# Designing a minibinder against a Uma2 family endonuclease

The target was a Uma2 family endonuclease from Myxococcota, or possibly one domain of it.

Target sequence: MFDPRELAPETIRVWSRHEYDRLVSLGMFAEERIELLRGMLVTMSPQGVAHSGITAWFAQWLIRHLDERWDVRSHSPYAAGDDSEPEPDVSVSPATNNPTEAHPSKAVLLIEISDSSLAKDRRIKAPIYAEAGVPEYWIVDISGDQLCVEVHTDPAPSGYRRVEILRDDDVLRPTQLLRIEIAVREIPWKR

Starting binder: GRYMSPRQNLVQYLKLAVRYMPDMSDDKIIKKARELAKELSPDGEPEALSDEEMKKLIKKFRKNR

Here is the predicted structure of the unmutated complex.
Amino acid sequence: MFDPRELAPETIRVWSRHEYDRLVSLGMFAEERIELLRGMLVTMSPQGVAHSGITAWFAQWLIRHLDERWDVRSHSPYAAGDDSEPEPDVSVSPATNNPTEAHPSKAVLLIEISDSSLAKDRRIKAPIYAEAGVPEYWIVDISGDQLCVEVHTDPAPSGYRRVEILRDDDVLRPTQLLRIEIAVREIPWKR
Amino acid sequence: GRYMSPRQNLVQYLKLAVRYMPDMSDDKIIKKARELAKELSPDGEPEALSDEEMKKLIKKFRKNR
């Protein structure tokens, strides 16, 4: 007598980043946007026009103001650890001569634009990025009437030790990117 | 990491294929799950479940989708 419950374990499988990369290469996720967070396959929702526009604005602005030492990527996998491969909205990493051989595993700045994803960006992604040693992580919060940016710095295994909320005339100054200054009100948003 | 038997792993690969490749026929889903067992484990047993057992599981997983 076959009992399907005998073969359907109650334990949720967790995936390593190596296994996840193999699943991707085998075509498993061609129809959905997926990221790997703490071994879990997490579906990413389609992005609205504000999210997409702000992402593009940051990427274009950074490309215009940074030199060739830096790679700016958008919506691209980041090799954050043995069990995590998130897709930050914008990343700034040291330039590579081998961009098709590995996802970046080092970054000086990661940016997430958050509308409906604020809890994931604060509670799941921030610890992942801090554990990976990413020196600076921005959450651009567009969920409310006024845009603000949470700047996370001083990474430790337990998370970022410093979090600062910037708004309006406050100026974003990434600690690892000299001469970069962005006033929060320059970010395109509602009046 | 929890250890899973070859049969349990094959169930997980089948569940994954049903979830992310829902328009494939049952036979193609079975083939994909066996391919995953072979590719993702050095000691994988892609035949740890019969086709009949896998079809029953697919029916269950499609109902719960």

None of these binders was made or tested; their structures and binding effects are all predictions.

## The N-terminal loop and helix 2

The first design combined Met4→Gly/Glu35→Met. The binder's Met4, in the N-terminal loop, had rested against target Arg13, while Glu35 in helix 2 had grazed target Leu26. The pair was predicted to be deleterious, and the starting binder remained the running best. No reliable bound structure emerged. Glycine removes the side chain that met Arg13, a plausible cost, but either substitution could have been responsible.

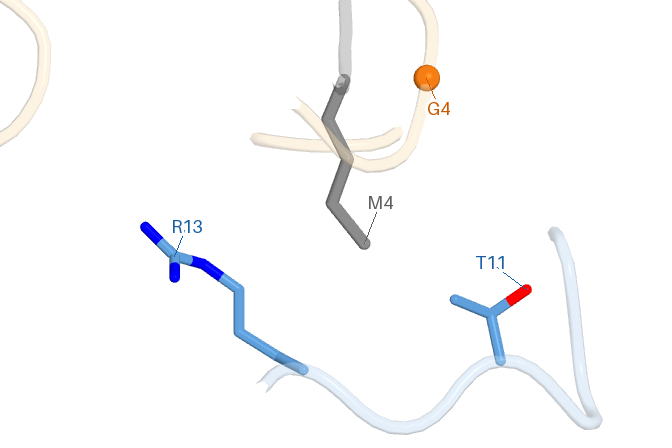
Met4→Gly near target Thr11 and Arg13, with the old side chain in gray, the new one in orange and target residues in blue. Throughout, dashed lines are the polar contacts of just the one model drawn; the description keeps to bonds found in a majority of the models.

Leu40→Phe changed a helix 2 residue that lay against target Arg22 and Leu23. Predicted affinity increased, and this became the running best. Phe40 kept those neighbors and also reached target Trp15 and Glu19. The larger ring probably covered more of the nonpolar surface formed by tryptophan, leucine and the carbon stems of the charged side chains.

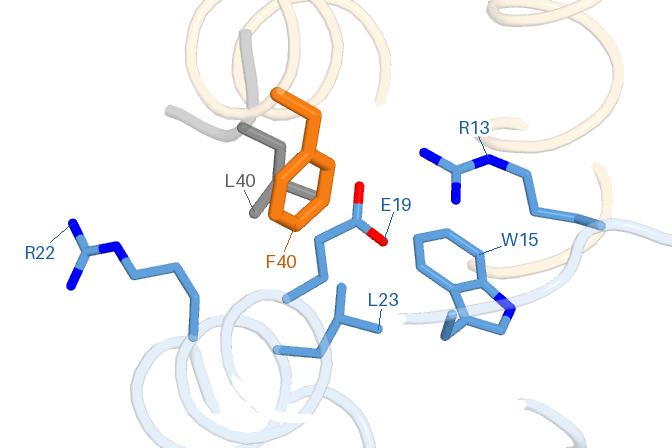
Leu40→Phe among target Trp15, Glu19, Arg22 and Leu23.

Gly1→Ser altered the binder's first residue, which had no lasting contact with the target. The design scored below the running best and was dropped. Its placement on the target was uncertain, and the contacts did not explain why.

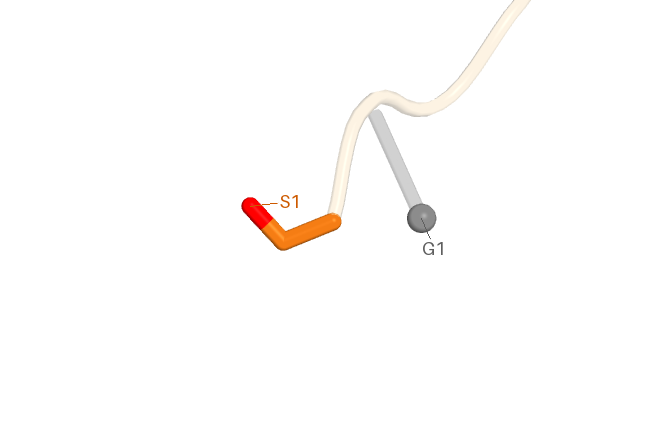
Gly1→Ser, with no target residue close enough to draw.

Phe40→Tyr added a hydroxyl to the ring that touched target Trp15, Glu19, Arg22 and Leu23. Predicted affinity decreased sharply, so phenylalanine stayed. The complex could not be modelled with confidence. The hydroxyl may have crowded the site, or been shielded from water without finding a hydrogen-bond partner.

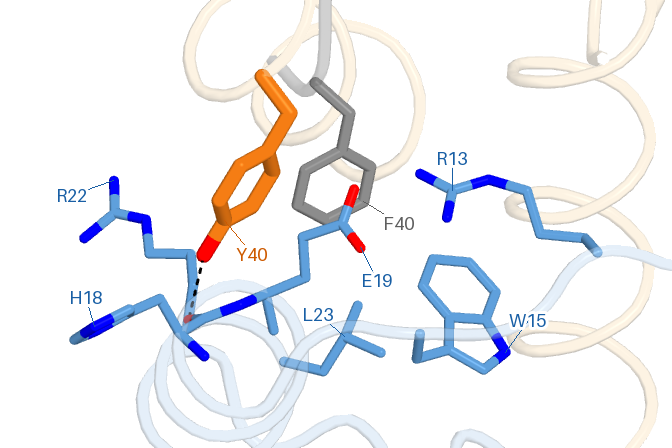
Phe40→Tyr beside target Trp15, His18, Glu19, Arg22 and Leu23.

## Around target Leu7 and Arg22

Leu49→Trp enlarged a residue in the loop before the binder's helix 3, where leucine had leaned on target Leu7. The design scored far below the running best and was discarded. It had no dependable binding arrangement; perhaps the bulky indole could not fit where two leucines had met.

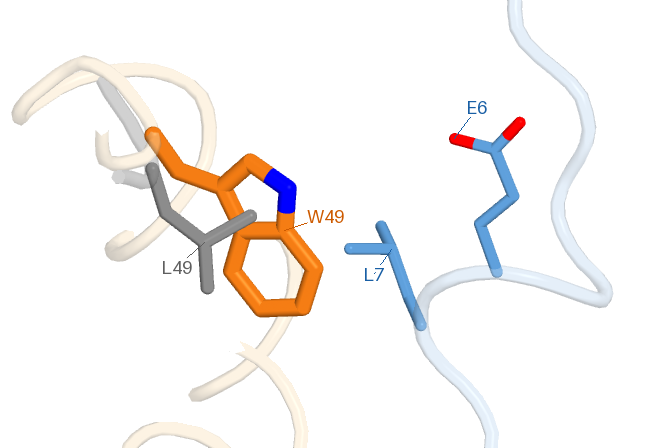
Leu49→Trp, laid onto the earlier design's pose, near target Glu6 and Leu7.

Next came Asn9→Asp/Glu39→Asp. Asn9 in helix 1 had brushed target Arg13, and Glu39 in helix 2 had both lain along target Arg22 and formed a salt bridge with it. Together they were predicted to impair binding and were not kept. Asp9 still only brushed Arg13, so its new charge found no salt bridge. The shorter Asp39 retained its bridge but lost the packing, and binder Leu49 lost contact with target Leu7. Those losses may have mattered, though neither substitution could be blamed individually.

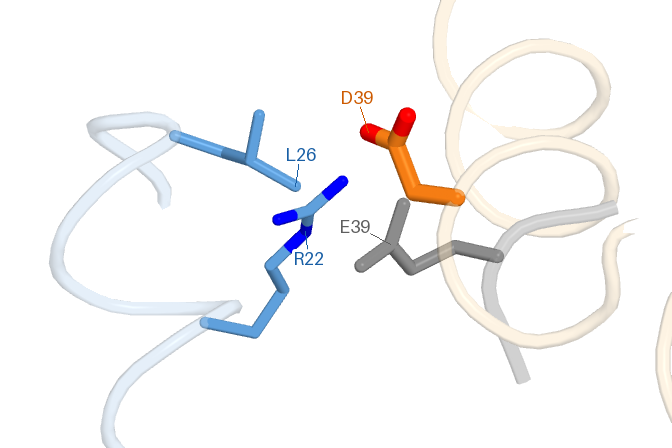
Glu39→Asp beside target Arg22 and Leu26.

In Arg7→Ala/Glu47→Lys, the binder's helix 1 arginine had only skimmed target Phe2 and Leu7, and the loop glutamate had made no consistent contact. This combination was predicted to be deleterious and was set aside. Its bound structure was unreliable, leaving it unclear whether the shortened side chain, the charge reversal or both were at fault.

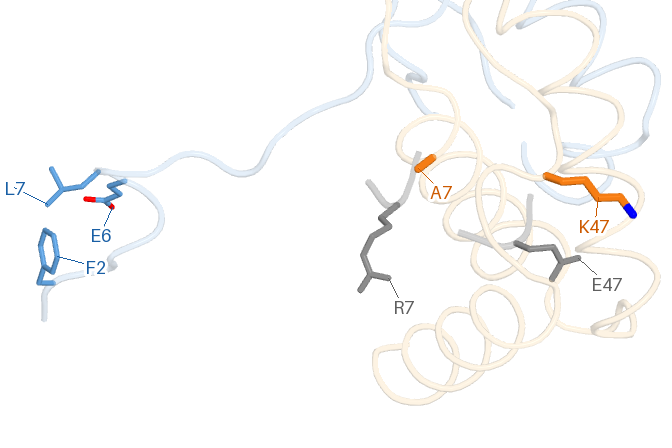
Arg7→Ala/Glu47→Lys, shown with target Phe2, Glu6 and Leu7.

## Position 40 and helix 1

Phe40→Ala reduced the side chain facing target Trp15, Glu19, Arg22 and Leu23 to a methyl group. It was predicted to impair binding severely, and the running best stood. No convincing complex was obtained. Alanine presumably left bare the surface that leucine had partly covered and phenylalanine had covered more fully.

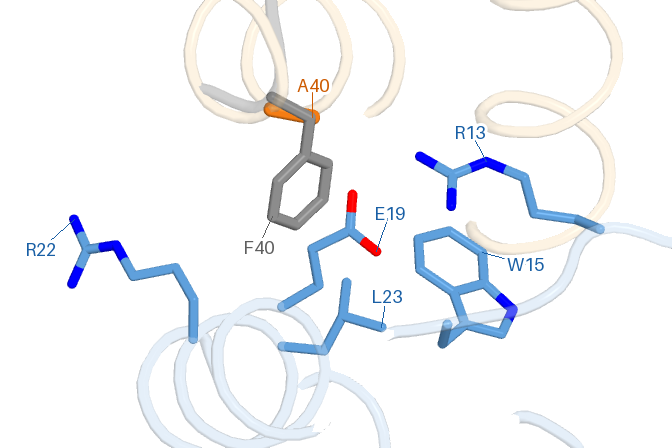
Phe40→Ala, laid onto the earlier design's pose, with target Trp15, Glu19, Arg22 and Leu23.

Phe40→Arg put a long, charged side chain in place of that same ring. It scored far below the running best, which kept Phe40. The binder's position was again uncertain. Although target Glu19 offered an opposite charge, target Arg22 offered a like one, and burying arginine is costly. Taken together, the variants suggested that this site needed nonpolar bulk.

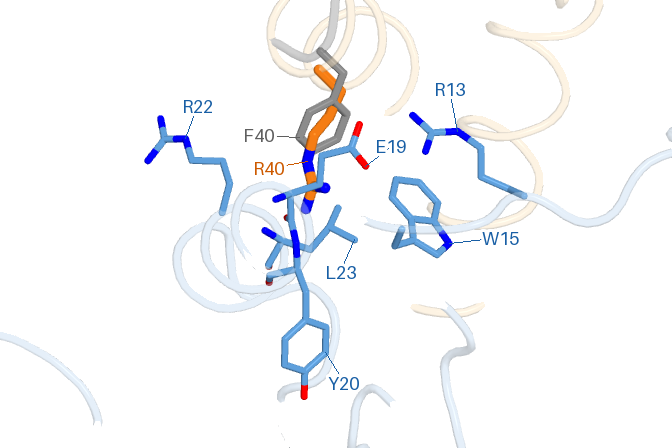
Phe40→Arg, laid onto the earlier design's pose, with target Trp15, Glu19, Arg22 and Leu23.

Arg7→Ala was then tried alone, removing the arginine's light contacts with target Phe2 and Leu7. Predicted affinity decreased, and arginine was retained. Ala7 still grazed Leu7, but binder Phe40 lost its contact with target Trp15. The cost may therefore have come from a shift elsewhere in the interface.

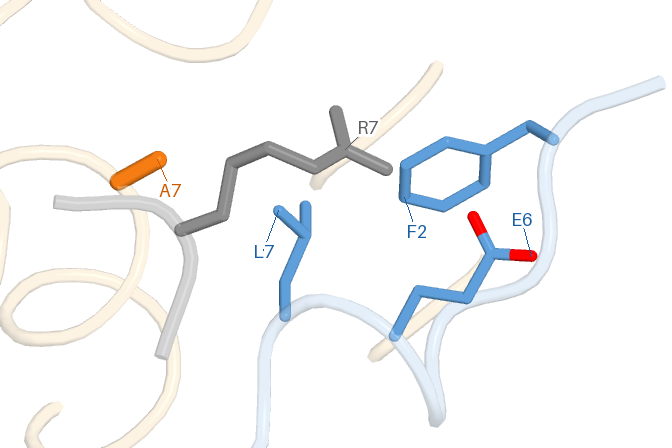
Arg7→Ala near target Phe2, Glu6 and Leu7.

## Facing target Leu26 and Met28

Lys32→Leu replaced a binder residue in helix 2 that made only glancing contact with target Leu26 and Met28. The substitution was predicted to be beneficial and joined the running best. Leu32 settled against Leu26, probably a better match for that greasy side chain than lysine had been.

The interface also rearranged. Binder Asn9 gained a hydrogen bond to target Arg13, and binder Tyr13 gained one to target Glu19. Phe40 picked up target His18 while losing Trp15 and Leu23, and binder Tyr20 lost target Ile34. The gain thus could not be assigned to the leucine contact alone.

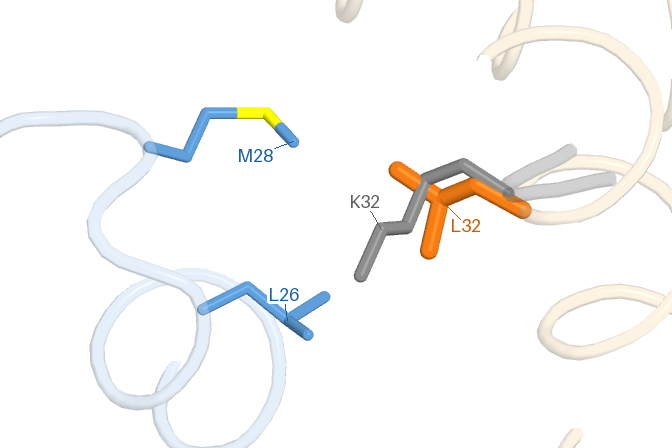
Lys32→Leu near target Leu26 and Met28, with the old binder laid onto the new pose.

Ala17→Ile enlarged a helix 1 residue that had no regular contact with the target. It scored above the running best and was carried forward. Ile17 just reached target Met28. So light a touch explained little, although the extra nonpolar bulk might also have improved packing within the binder.

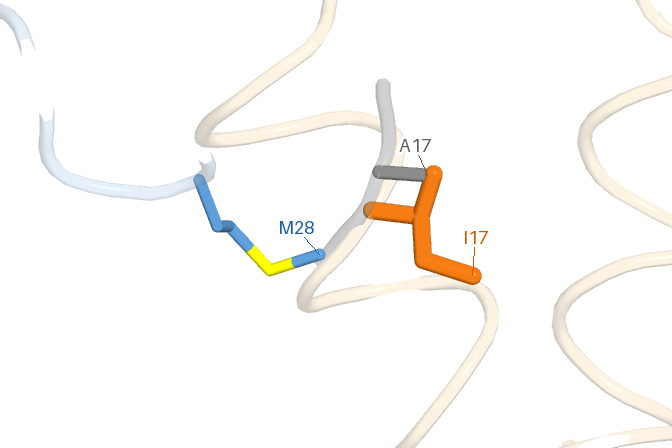
Ala17→Ile next to target Met28.

## The target's N-terminus and Trp15

Lys56→Gln removed a charge from the binder's helix 3, where lysine had brushed target Met1 and Phe2. The change was predicted to be neutral and was not adopted. Gln56 made no persistent contact, while binder Met4 gained one with target Thr11. The lysine's marginal contacts apparently contributed little.

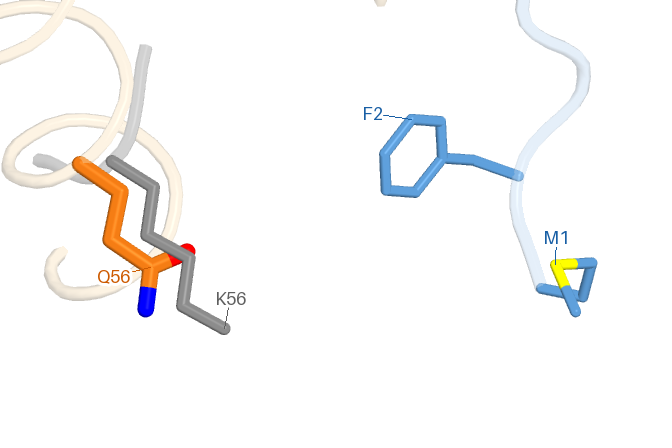
Lys56→Gln near target Met1 and Phe2.

Arg7→Ala was tested on the running best that now carried Leu32 and Ile17, where the binder's arginine only grazed target Phe2. Predicted affinity was essentially unchanged, and Arg7 stayed. Ala7 had no stable contact, and this time Phe40 lost none, having already left target Trp15. The substitution's effect seemed to depend on the rest of the interface.

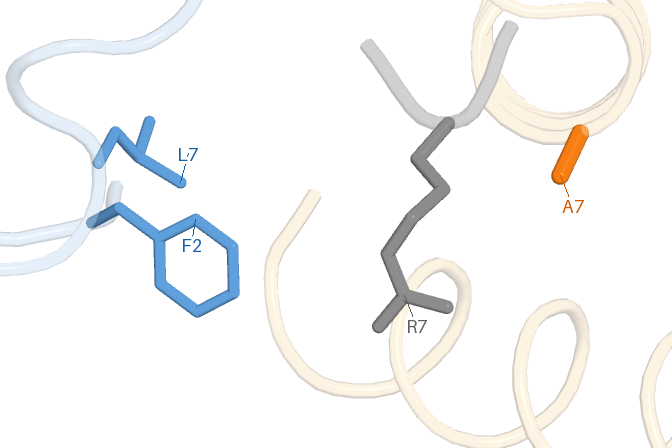
Arg7→Ala with target Phe2 and Leu7.

Tyr13→Ile/Glu39→Asp altered both helix 1 and helix 2. The binder's Tyr13 had rested on target Trp15 and hydrogen-bonded to target Arg13 and Glu19, while Glu39 had formed a salt bridge with target Arg22. The pair was predicted to improve binding and became the running best.

Ile13 gave up the hydrogen bonds but stayed against Trp15, and Asp39 preserved the salt bridge. Phe40 returned to target Trp15 and Leu23, leaving His18. Binder Leu36 gained contact with target Leu26 as Leu32 lost it. Closer nonpolar packing may have outweighed the lost hydrogen bonds. Neither substitution was tested alone, and Glu39→Asp had also appeared in a lower-scoring pair, so the credit could not be divided.

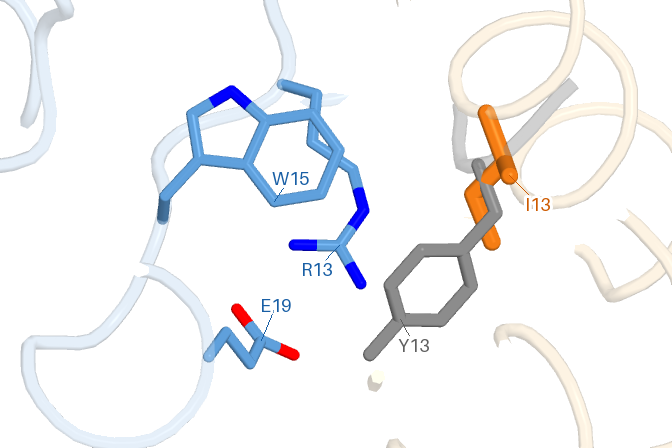
Tyr13→Ile beside target Arg13, Trp15 and Glu19.

## What this target wants from a binder

The best design overall carried Tyr13→Ile/Ala17→Ile/Lys32→Leu/Glu39→Asp/Leu40→Phe. It scored far above the starting binder in predicted binding, and its interface was modelled with confidence.

Final binder: GRYMSPRQNLVQILKLIVRYMPDMSDDKIIKLARELAKDFSPDGEPEALSDEEMKKLIKKFRKNR

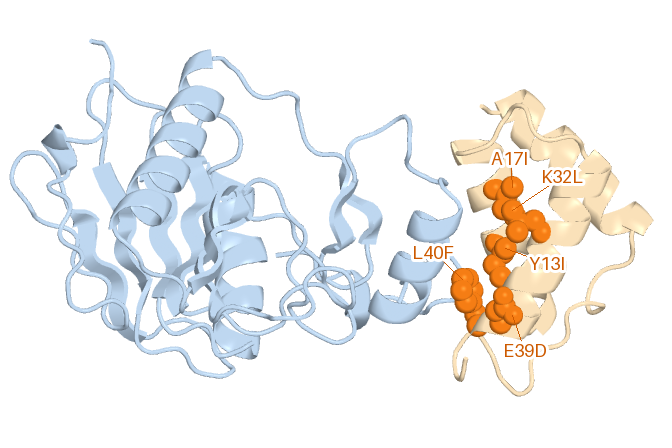
The whole final complex, with the target in pale blue, the binder in pale orange and side chains that differ from the start as orange spheres.

The predictions favored a nonpolar center over target Trp15, Leu23, Leu26 and Met28. The clearest preference was for phenylalanine at binder position 40, against target Trp15, Glu19, Arg22 and Leu23. Around it, binder Ile13 met Trp15, Leu16 spanned Trp15, Leu23 and Met28, and Leu36 lay against Arg22 and Leu26. Binder Tyr20 and Met21 covered Met28, with the tyrosine also reaching target Phe29 and Glu32. Leucine at binder position 32 and isoleucine at 17 were favored too, although neither was a firm contact in the final model.

Polar partners completed the modelled interface: binder Asp39 paired with target Arg22, and binder Arg19 with target Glu32. Binder Asn9 hydrogen-bonded to target Arg13, which was also flanked by binder Met4 and Gln12. Several of these residues, including Leu16, Arg19, Tyr20 and Leu36, were never varied, so their roles were inferred from structure alone.

The predictions argued most strongly against a small, hydroxyl-bearing or charged side chain at binder position 40, and against tryptophan at 49. Serine at position 1 was also disfavored, for unclear reasons. Trimming Arg7 or replacing Lys56, near the target's N-terminus, brought no predicted gain.